The surface covered by this nanobody on XisI, a protein from the Terrabacteria group, centers on the exposed face of a helix near the N-terminus. Glutamates lie toward one end of that face, with small polar and hydrophobic side chains further along. A second helix borders it on one side and a strand on the other.

Target sequence: MDKLERYREYVQEFLVTQGSYKPSYGDVEVEQVFDTVRDHYQIVHVGWENKQRVYGCSIHIDIKDEKIWIQWNSTEIDIASELVSMGVPKQDIVIGFHSPFKRQFTDYAVG

Starting nanobody: QWQLVESGGGLVQAGGSLRLSCTASGFAVSSLLMGWYRQTAGNEREWVAFIYRGGATRYADSVKGRFTISRDNAKNTVYLQMNSLKPEDTAVYYCAAPKIVGGRTYYYWGQGTPVTVSS

Backbone model:
């Protein structure tokens, strides 16, 4: 299995753990929006909580240029650390929600 | 069809050990993420451990260093070795297999195996 296929599996498996069952106190669904053709992977919350519309992406990961880009993370999970534990080298991870300047001060790739 | 059957639960004294088994049918345990959850009365199911397809493992902080998830592909079985058990580990333990259908994750569960840890 080549590197790109491994990274697709790692990203999808990790994101499945983020869609684990949670008790419902409203009609909010947790959806995996996986585009394996263009390598865009999201967790989206959609529904209603009491009288408020709930809609938002909690995690967005892309695979591009043979690297995993963490584009958005509104959770408390350290996504990069999880990917490293699964076998992704730090040089293949980009913290996409940091500016290019800020990325220079991490252990991860700048781009 | 997918089925999961847990076994190995029981009554054990604090400090003791148990090994839970989860035998799958309808799919190979090596072909997807497998997990263990537990549930106490009146509470939600709590994640305990995952074993990823490639063999990497992940544990809840409350069980790190005490529990070990593993699998035997030839027996199509996932194990949870529970050591240094504490009364707070008392729960019904469930094996879980996720399946993605139409962009949603559905968990297949076994019927559960109860574990009681006495002080």

All structures and outcomes here are computed by a prediction model rather than measured, and real binding may differ. Residues are numbered sequentially along each chain, not by an antibody scheme.

At the start, the nanobody's CDR2 spans the two helices, CDR3 reaches toward the strand, and CDR1 and the framework add contacts along the first helix. Each mutant is built on and compared with the parent, meaning the best design so far. All mutations are in the binder.

## Mutant 1: Y52K/G103N

Y52 in CDR2 rests against target E13, T17 and M86, while G103 in CDR3 shares a backbone hydrogen bond with target Q32. Changing them to lysine and asparagine is expected to hurt. The model cannot place this mutant reliably, so its contacts are unknown. Losing a ring that spans both helices is a plausible cause, though G103N may contribute.

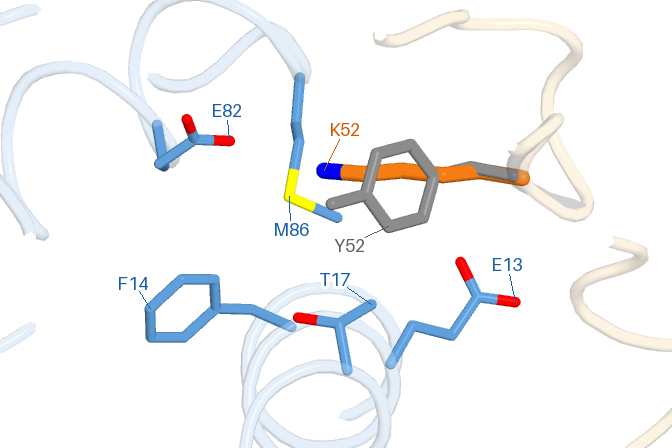
Y52K on the parent's pose near target E13, T17 and M86, with the old side chain in gray, the new one in orange and target residues in blue. These views use one predicted model apiece and draw its polar contacts as dashes; the description keeps to bonds found in a majority of the models.

## Mutant 2: R104F/T105N

In CDR3, R104 forms a salt bridge with target E29, and T105 hydrogen-bonds to target Q32. With phenylalanine and asparagine in their places, predicted affinity decreases, and the pose is uncertain. Phenylalanine cannot pair with a carboxylate, which may account for part of the loss.

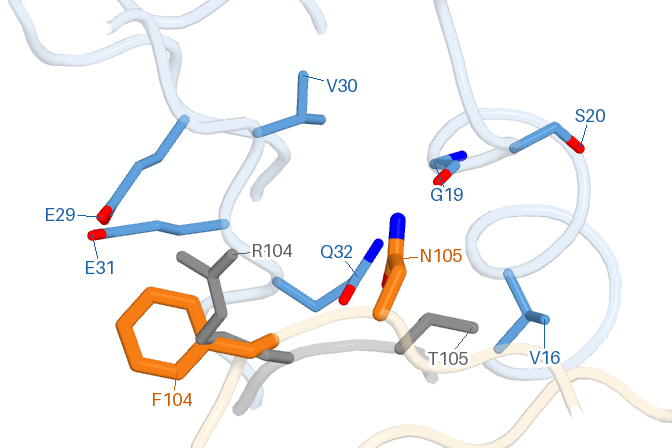
R104F/T105N overlaid on the parent's pose, near target V16, S20, E29 and Q32.

## Mutant 3: R53N/R58H

Asparagine and histidine replace two CDR2 arginines: R53, salt-bridged to target E9 and E13, and R58, salt-bridged to target E82. The pair is disfavored by the calculation and gives no dependable pose. Removing positive charge opposite two acidic patches at once is the likely problem.

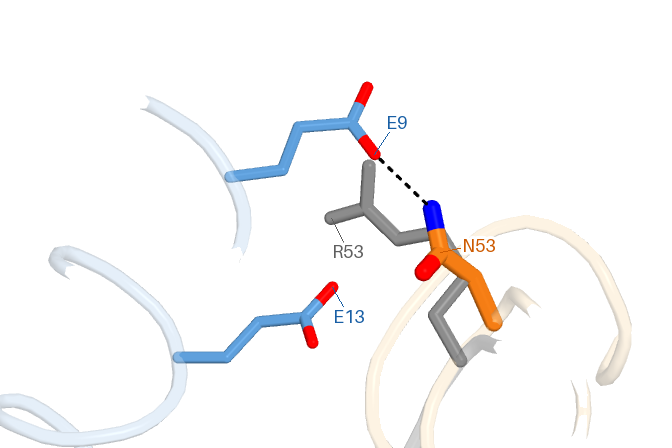
R53N beside target E9 and E13.

## Mutant 4: T105V

T105, the CDR3 residue hydrogen-bonded to target Q32, trades its hydroxyl for a methyl group. Predicted affinity increases, and T105V is carried forward.

V105 gives up the bonds to Q32 and lies against target V16. Elsewhere, binder L33 meets target E13, binder Y52 hydrogen-bonds to target T17, and binder R53 reaches target Y10. Valine keeps threonine's branched shape, so the result suggests that a nonpolar surface suits this spot better than a polar group.

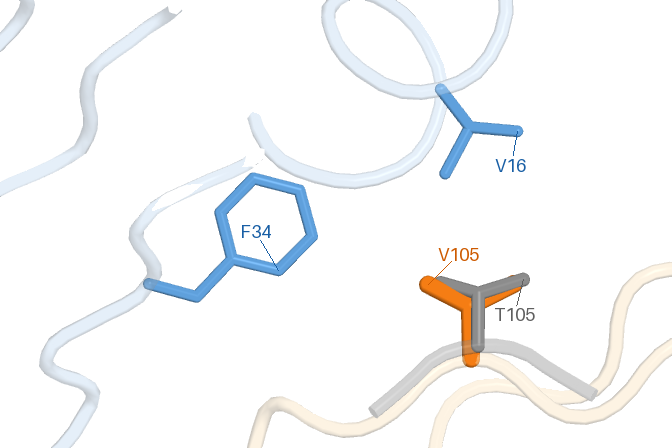
T105V near target V16 and F34, with the earlier binder overlaid on the mutant's pose.

## Mutant 5: L32K/A56S/G103S

L32 in CDR1 only grazes target E13, A56 in CDR2 sits against target S85, and G103 now lies at the fringe of target Q12, F34 and T36. Making all three more polar is predicted to be very damaging. No reliable complex emerges, and the modest original contacts do not explain so large a loss.

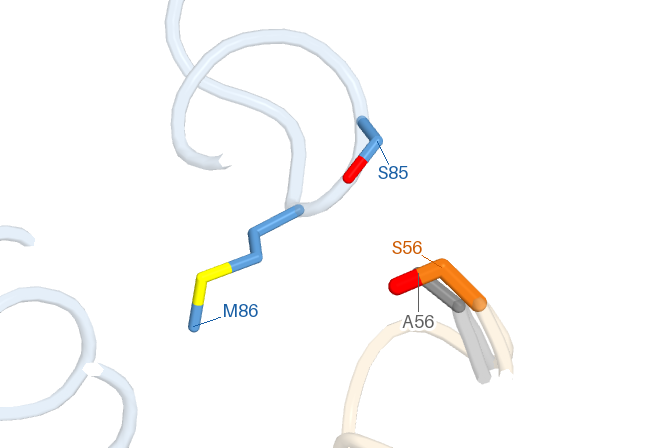
A56S beside target S85 and M86.

## Mutant 6: A56F/R58N/G103Y

Aromatic rings replace A56, next to target S85, and G103, near target F34. Asparagine replaces R58, which in this parent only brushes target T17, Q18, I77 and E82. The combination is inferior by the score.

F56 covers target S85 and M86, N58 hydrogen-bonds to target E82, and Y103 makes little contact with the strand. Binder Y107 gains a hydrogen bond to target S20, while binder R53 leaves target Y10. Added contacts evidently do not guarantee a better prediction, and these do not reveal which mutation is responsible.

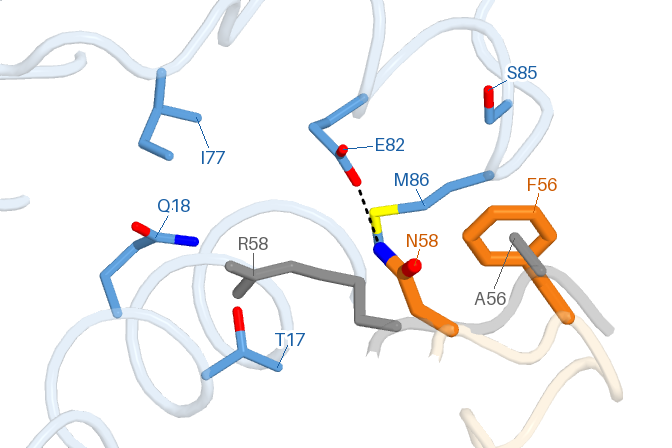
A56F/R58N among target T17, Q18, E82, S85 and M86.

## Mutant 7: G54V/R58N

G54 in CDR2, which scarcely reaches target M86, becomes valine, and the loosely engaged R58 again becomes asparagine. This is expected to help greatly, and both mutations enter the parent.

V54 nestles against target Y10 and M86, while binder R53 loses its contact with Y10. N58 stays only marginally in touch with target T17, Q18 and E82. Filling a hydrophobic space between the helices is the likelier source of the gain, although neither mutation is tested alone.

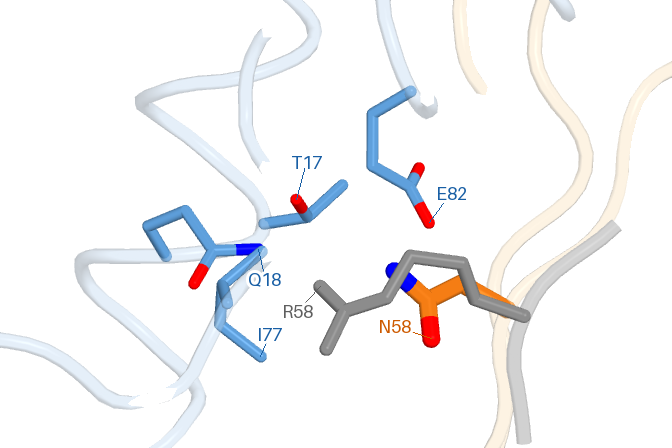
R58N near target T17, Q18, I77 and E82.

## Mutant 8: R53H/G103H

Histidine replaces both R53, the partner of target E9 and E13, and G103, at the edge of target Q12, F34 and T36. The mutant is strongly disfavored by the calculation, and its placement is unresolved. A shorter, mostly neutral side chain probably cannot maintain the salt bridges, and a ring at 103 may also disturb CDR3.

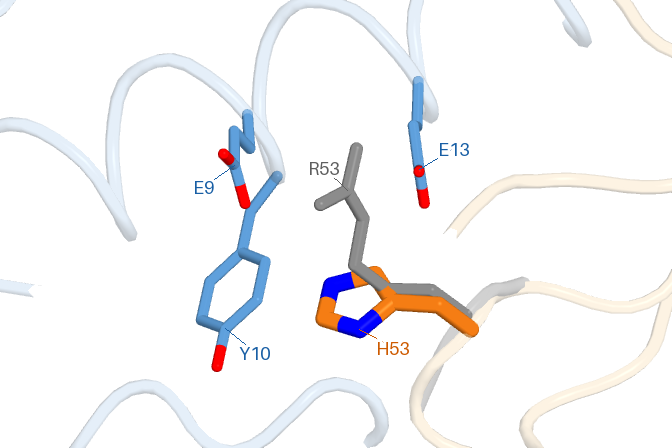
R53H on the parent's pose, beside target E9, Y10 and E13.

## Mutant 9: N58R/P98V/Y107F

N58, in light contact with target T17, Q18 and E82, returns to arginine. In CDR3, valine replaces P98, which leans on target V16, and phenylalanine replaces Y107, which skims target V16 and S20. Predicted affinity increases sharply, and all three are kept.

R58 now lies along target T17 and E82, forms a salt bridge with E82, and hydrogen-bonds to its backbone and to target S85. V98 and F107 touch target V16 only lightly. Binder W47 and F50 gain packing against target T17 and V16 respectively, and framework D61 hydrogen-bonds to target Y21, while binder L33 and Y52 shed some contacts. The arginine network is an attractive explanation, but R58 is only loosely engaged in an earlier parent, so the CDR3 mutations may help it settle.

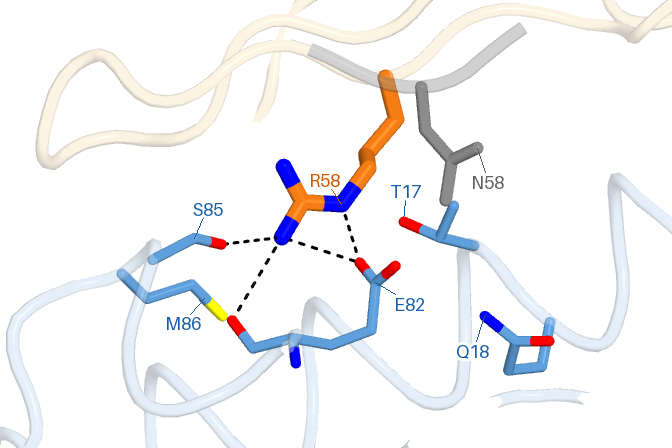
N58R among target T17, Q18, E82, S85 and M86.

## Mutant 10: V54L

V54, seated against target Y10, grows by one carbon to leucine. The result is far inferior by the score. L54 reaches target R6 as well as Y10, but binder R53 exchanges its salt bridge to target E13 for a backbone hydrogen bond, and binder Y52 loses packing with target T17. The longer side chain seems to nudge its CDR2 neighbors out of position.

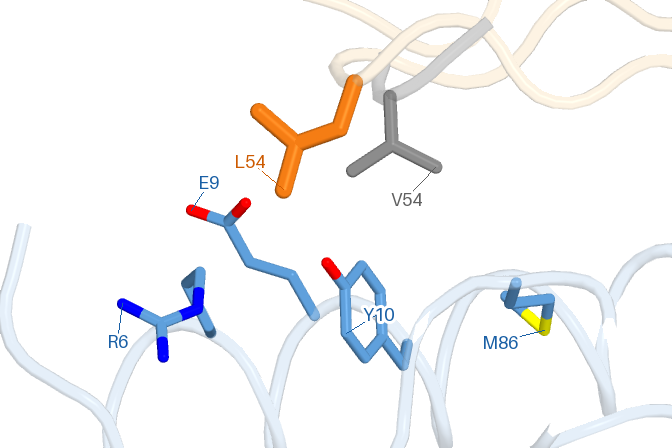
V54L near target R6, E9, Y10 and M86.

## Mutant 11: R53N

R53, salt-bridged to target E9 and E13, becomes asparagine, this time alone. The mutation is expected to hurt badly. N53 hydrogen-bonds to both glutamates, but neutral bonds apparently substitute poorly for charge pairing. The wider interface also shifts: binder L33 and Y52 regain contacts, while W47 and F50 lose their recently added packing and R58 loses its bond to the backbone of target E82.

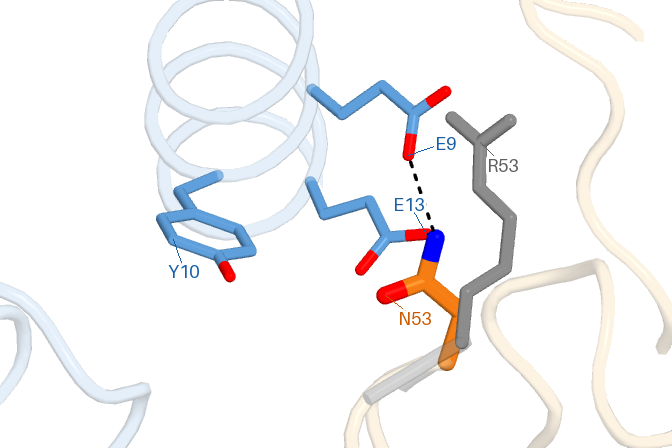
R53N with target E9, Y10 and E13.

## Mutant 12: G103T/V105M

Threonine replaces G103, which hardly contacts the target, and methionine replaces V105, which sits on target V16 and F34. Predicted affinity decreases steeply, with no trustworthy pose to inspect. Methionine may be too long for the space valine fills, or a branched residue at 103 may strain the loop.

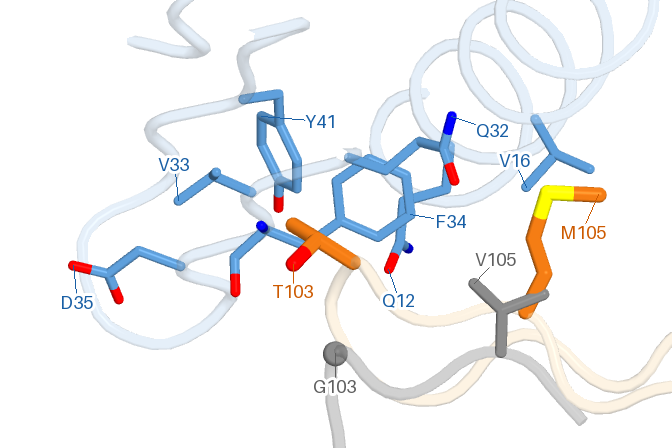
G103T/V105M overlaid on the parent's pose, near target Q12, V16, Q32 and F34.

## Mutant 13: I100L/F107N

I100 in CDR3 fits against target Q12, E13, V16 and F34, whereas F107 just grazes V16. Changing them to leucine and asparagine is predicted to be damaging.

L100 retains target Q12 and E13 but loses the hydrophobic pair, and N107 finds no lasting partner. Among other shifts, framework E44 gains a salt bridge to target K22, while binder W47, F50 and R58 lose contacts. Isoleucine's branching may fit the hydrophobic patch better, though removing the ring at 107 could also matter.

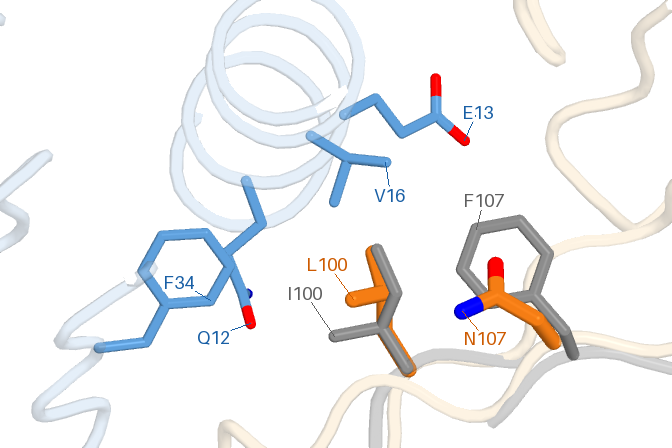
I100L/F107N with target Q12, E13, V16 and F34.

## Mutant 14: Y52M

Methionine replaces Y52, which lies across target E13, T17 and M86 and hydrogen-bonds to T17. It is heavily disfavored by the calculation. M52 contacts target E13, F14 and M86 but no longer holds T17. Binder R53 gains contact with target E13, while R58 loses its bond to the target E82 backbone and I100 leaves target V16. A flexible nonpolar chain probably cannot stand in for both the flat ring and the hydroxyl of tyrosine.

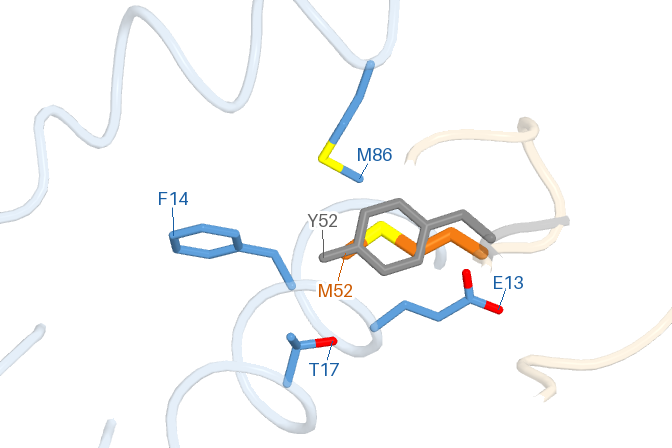
Y52M among target E13, F14, T17 and M86.

## Mutant 15: G103W

G103, on the margin of target Q12, F34 and T36, becomes tryptophan. Predicted affinity decreases greatly. W103 does lie against target F34, and binder L33, Y52 and R53 add contacts, but W47 and R58 lose packing with target T17, and F50 with target V16. Accommodating the ring may shift the binder on the central helix, or the loop may need glycine's flexibility.

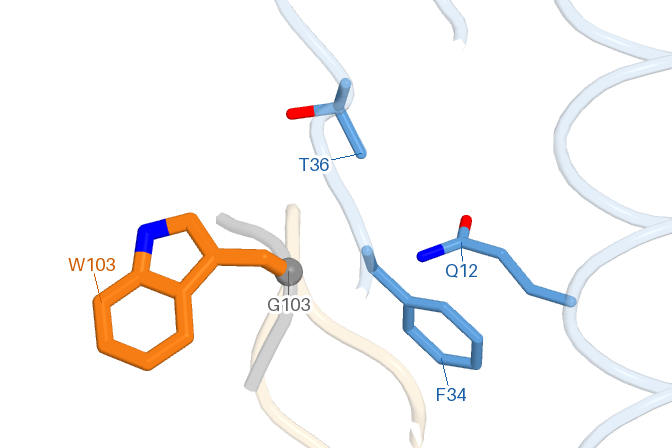
G103W beside target Q12, F34 and T36.

## Mutant 16: Y52N/I100M/G102R

These mutations alter Y52, which spans target E13, T17 and M86; I100, which covers target Q12, E13, V16 and F34; and G102, which brushes target T36. The mutant is far inferior by the score, and the model settles on no clear arrangement. Disturbing well-packed residues in both CDR2 and CDR3 is a likely cause, but the three effects cannot be separated.

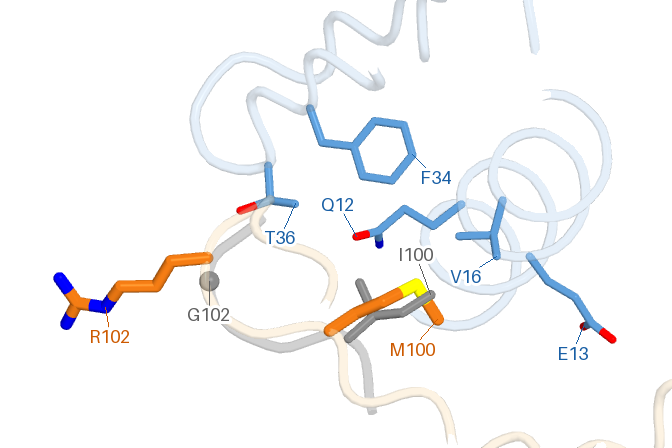
I100M/G102R near target Q12, E13, V16, F34 and T36.

## Mutant 17: R53H

Histidine alone now replaces R53 opposite target E9 and E13. This is expected to hurt, though less than asparagine in the same parent. H53 hydrogen-bonds to both glutamates and packs against them and target Y10. Binder R58 loses its bond to the target E82 backbone, and I100 loses target V16. The ring's extra packing may partly offset the missing salt bridges.

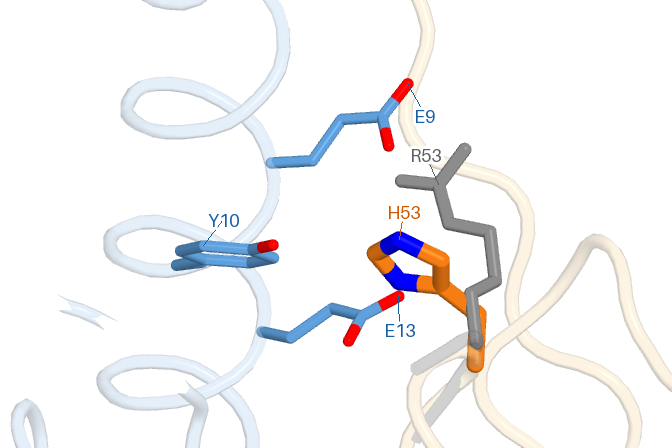
R53H with target E9, Y10 and E13.

## Mutant 18: G103Y

Tyrosine alone replaces G103, next to target Q12, F34 and T36. It is predicted to be highly damaging. Y103 meets target F34, binder G102 gains a backbone hydrogen bond to target Q12, and R53 adds packing with target E13. However, binder I100 loses both target V16 and F34. As with tryptophan, a new peripheral contact appears to come at the expense of more central ones.

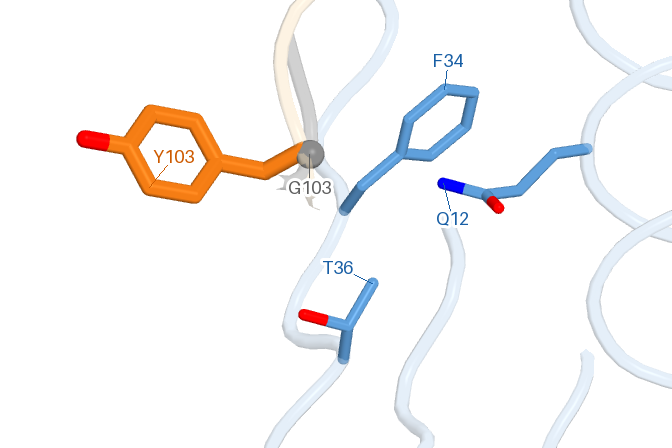
G103Y beside target Q12, F34 and T36.

## The resulting design

Mutant 9 is the best overall. It differs from the start by G54V/P98V/T105V/Y107F, with position 58 back at its original arginine. It is far superior to the start by the score, and its interface is predicted with confidence.

Final sequence: QWQLVESGGGLVQAGGSLRLSCTASGFAVSSLLMGWYRQTAGNEREWVAFIYRVGATRYADSVKGRFTISRDNAKNTVYLQMNSLKPEDTAVYYCAAVKIVGGRVYFYWGQGTPVTVSS

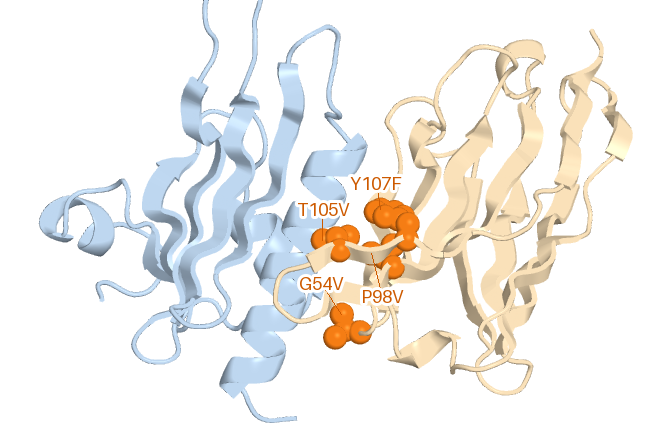
The whole final complex, with the target in pale blue, the binder in pale orange and side chains that differ from the start as orange spheres.

## What this target wants

The predictions favor an arginine at each acidic patch: binder R53 for target E9 and E13, and binder R58 for target E82, although the support for R58 comes from combined mutations. Between them, they favor tyrosine at 52, spanning the helices and hydrogen-bonding to target T17, and a compact valine at 54 against target Y10.

In CDR3, the preferred partners for target V16 and F34 are the β-branched hydrophobic residues I100 and V105, with the evidence clearest for V105. V98 and F107 belong to the best design, but their separate contributions are unknown. Binder L33, Y37, W47, F50 and D61 complete the modelled interface along target E13 to Y21 and remain untested by mutation.

The calculations argue against neutral replacements at 53, methionine at 52, leucine at 54 and large rings at 103. Every mutant that replaces G103 falls below its parent, so glycine is the safest choice there despite its slight contact with the target.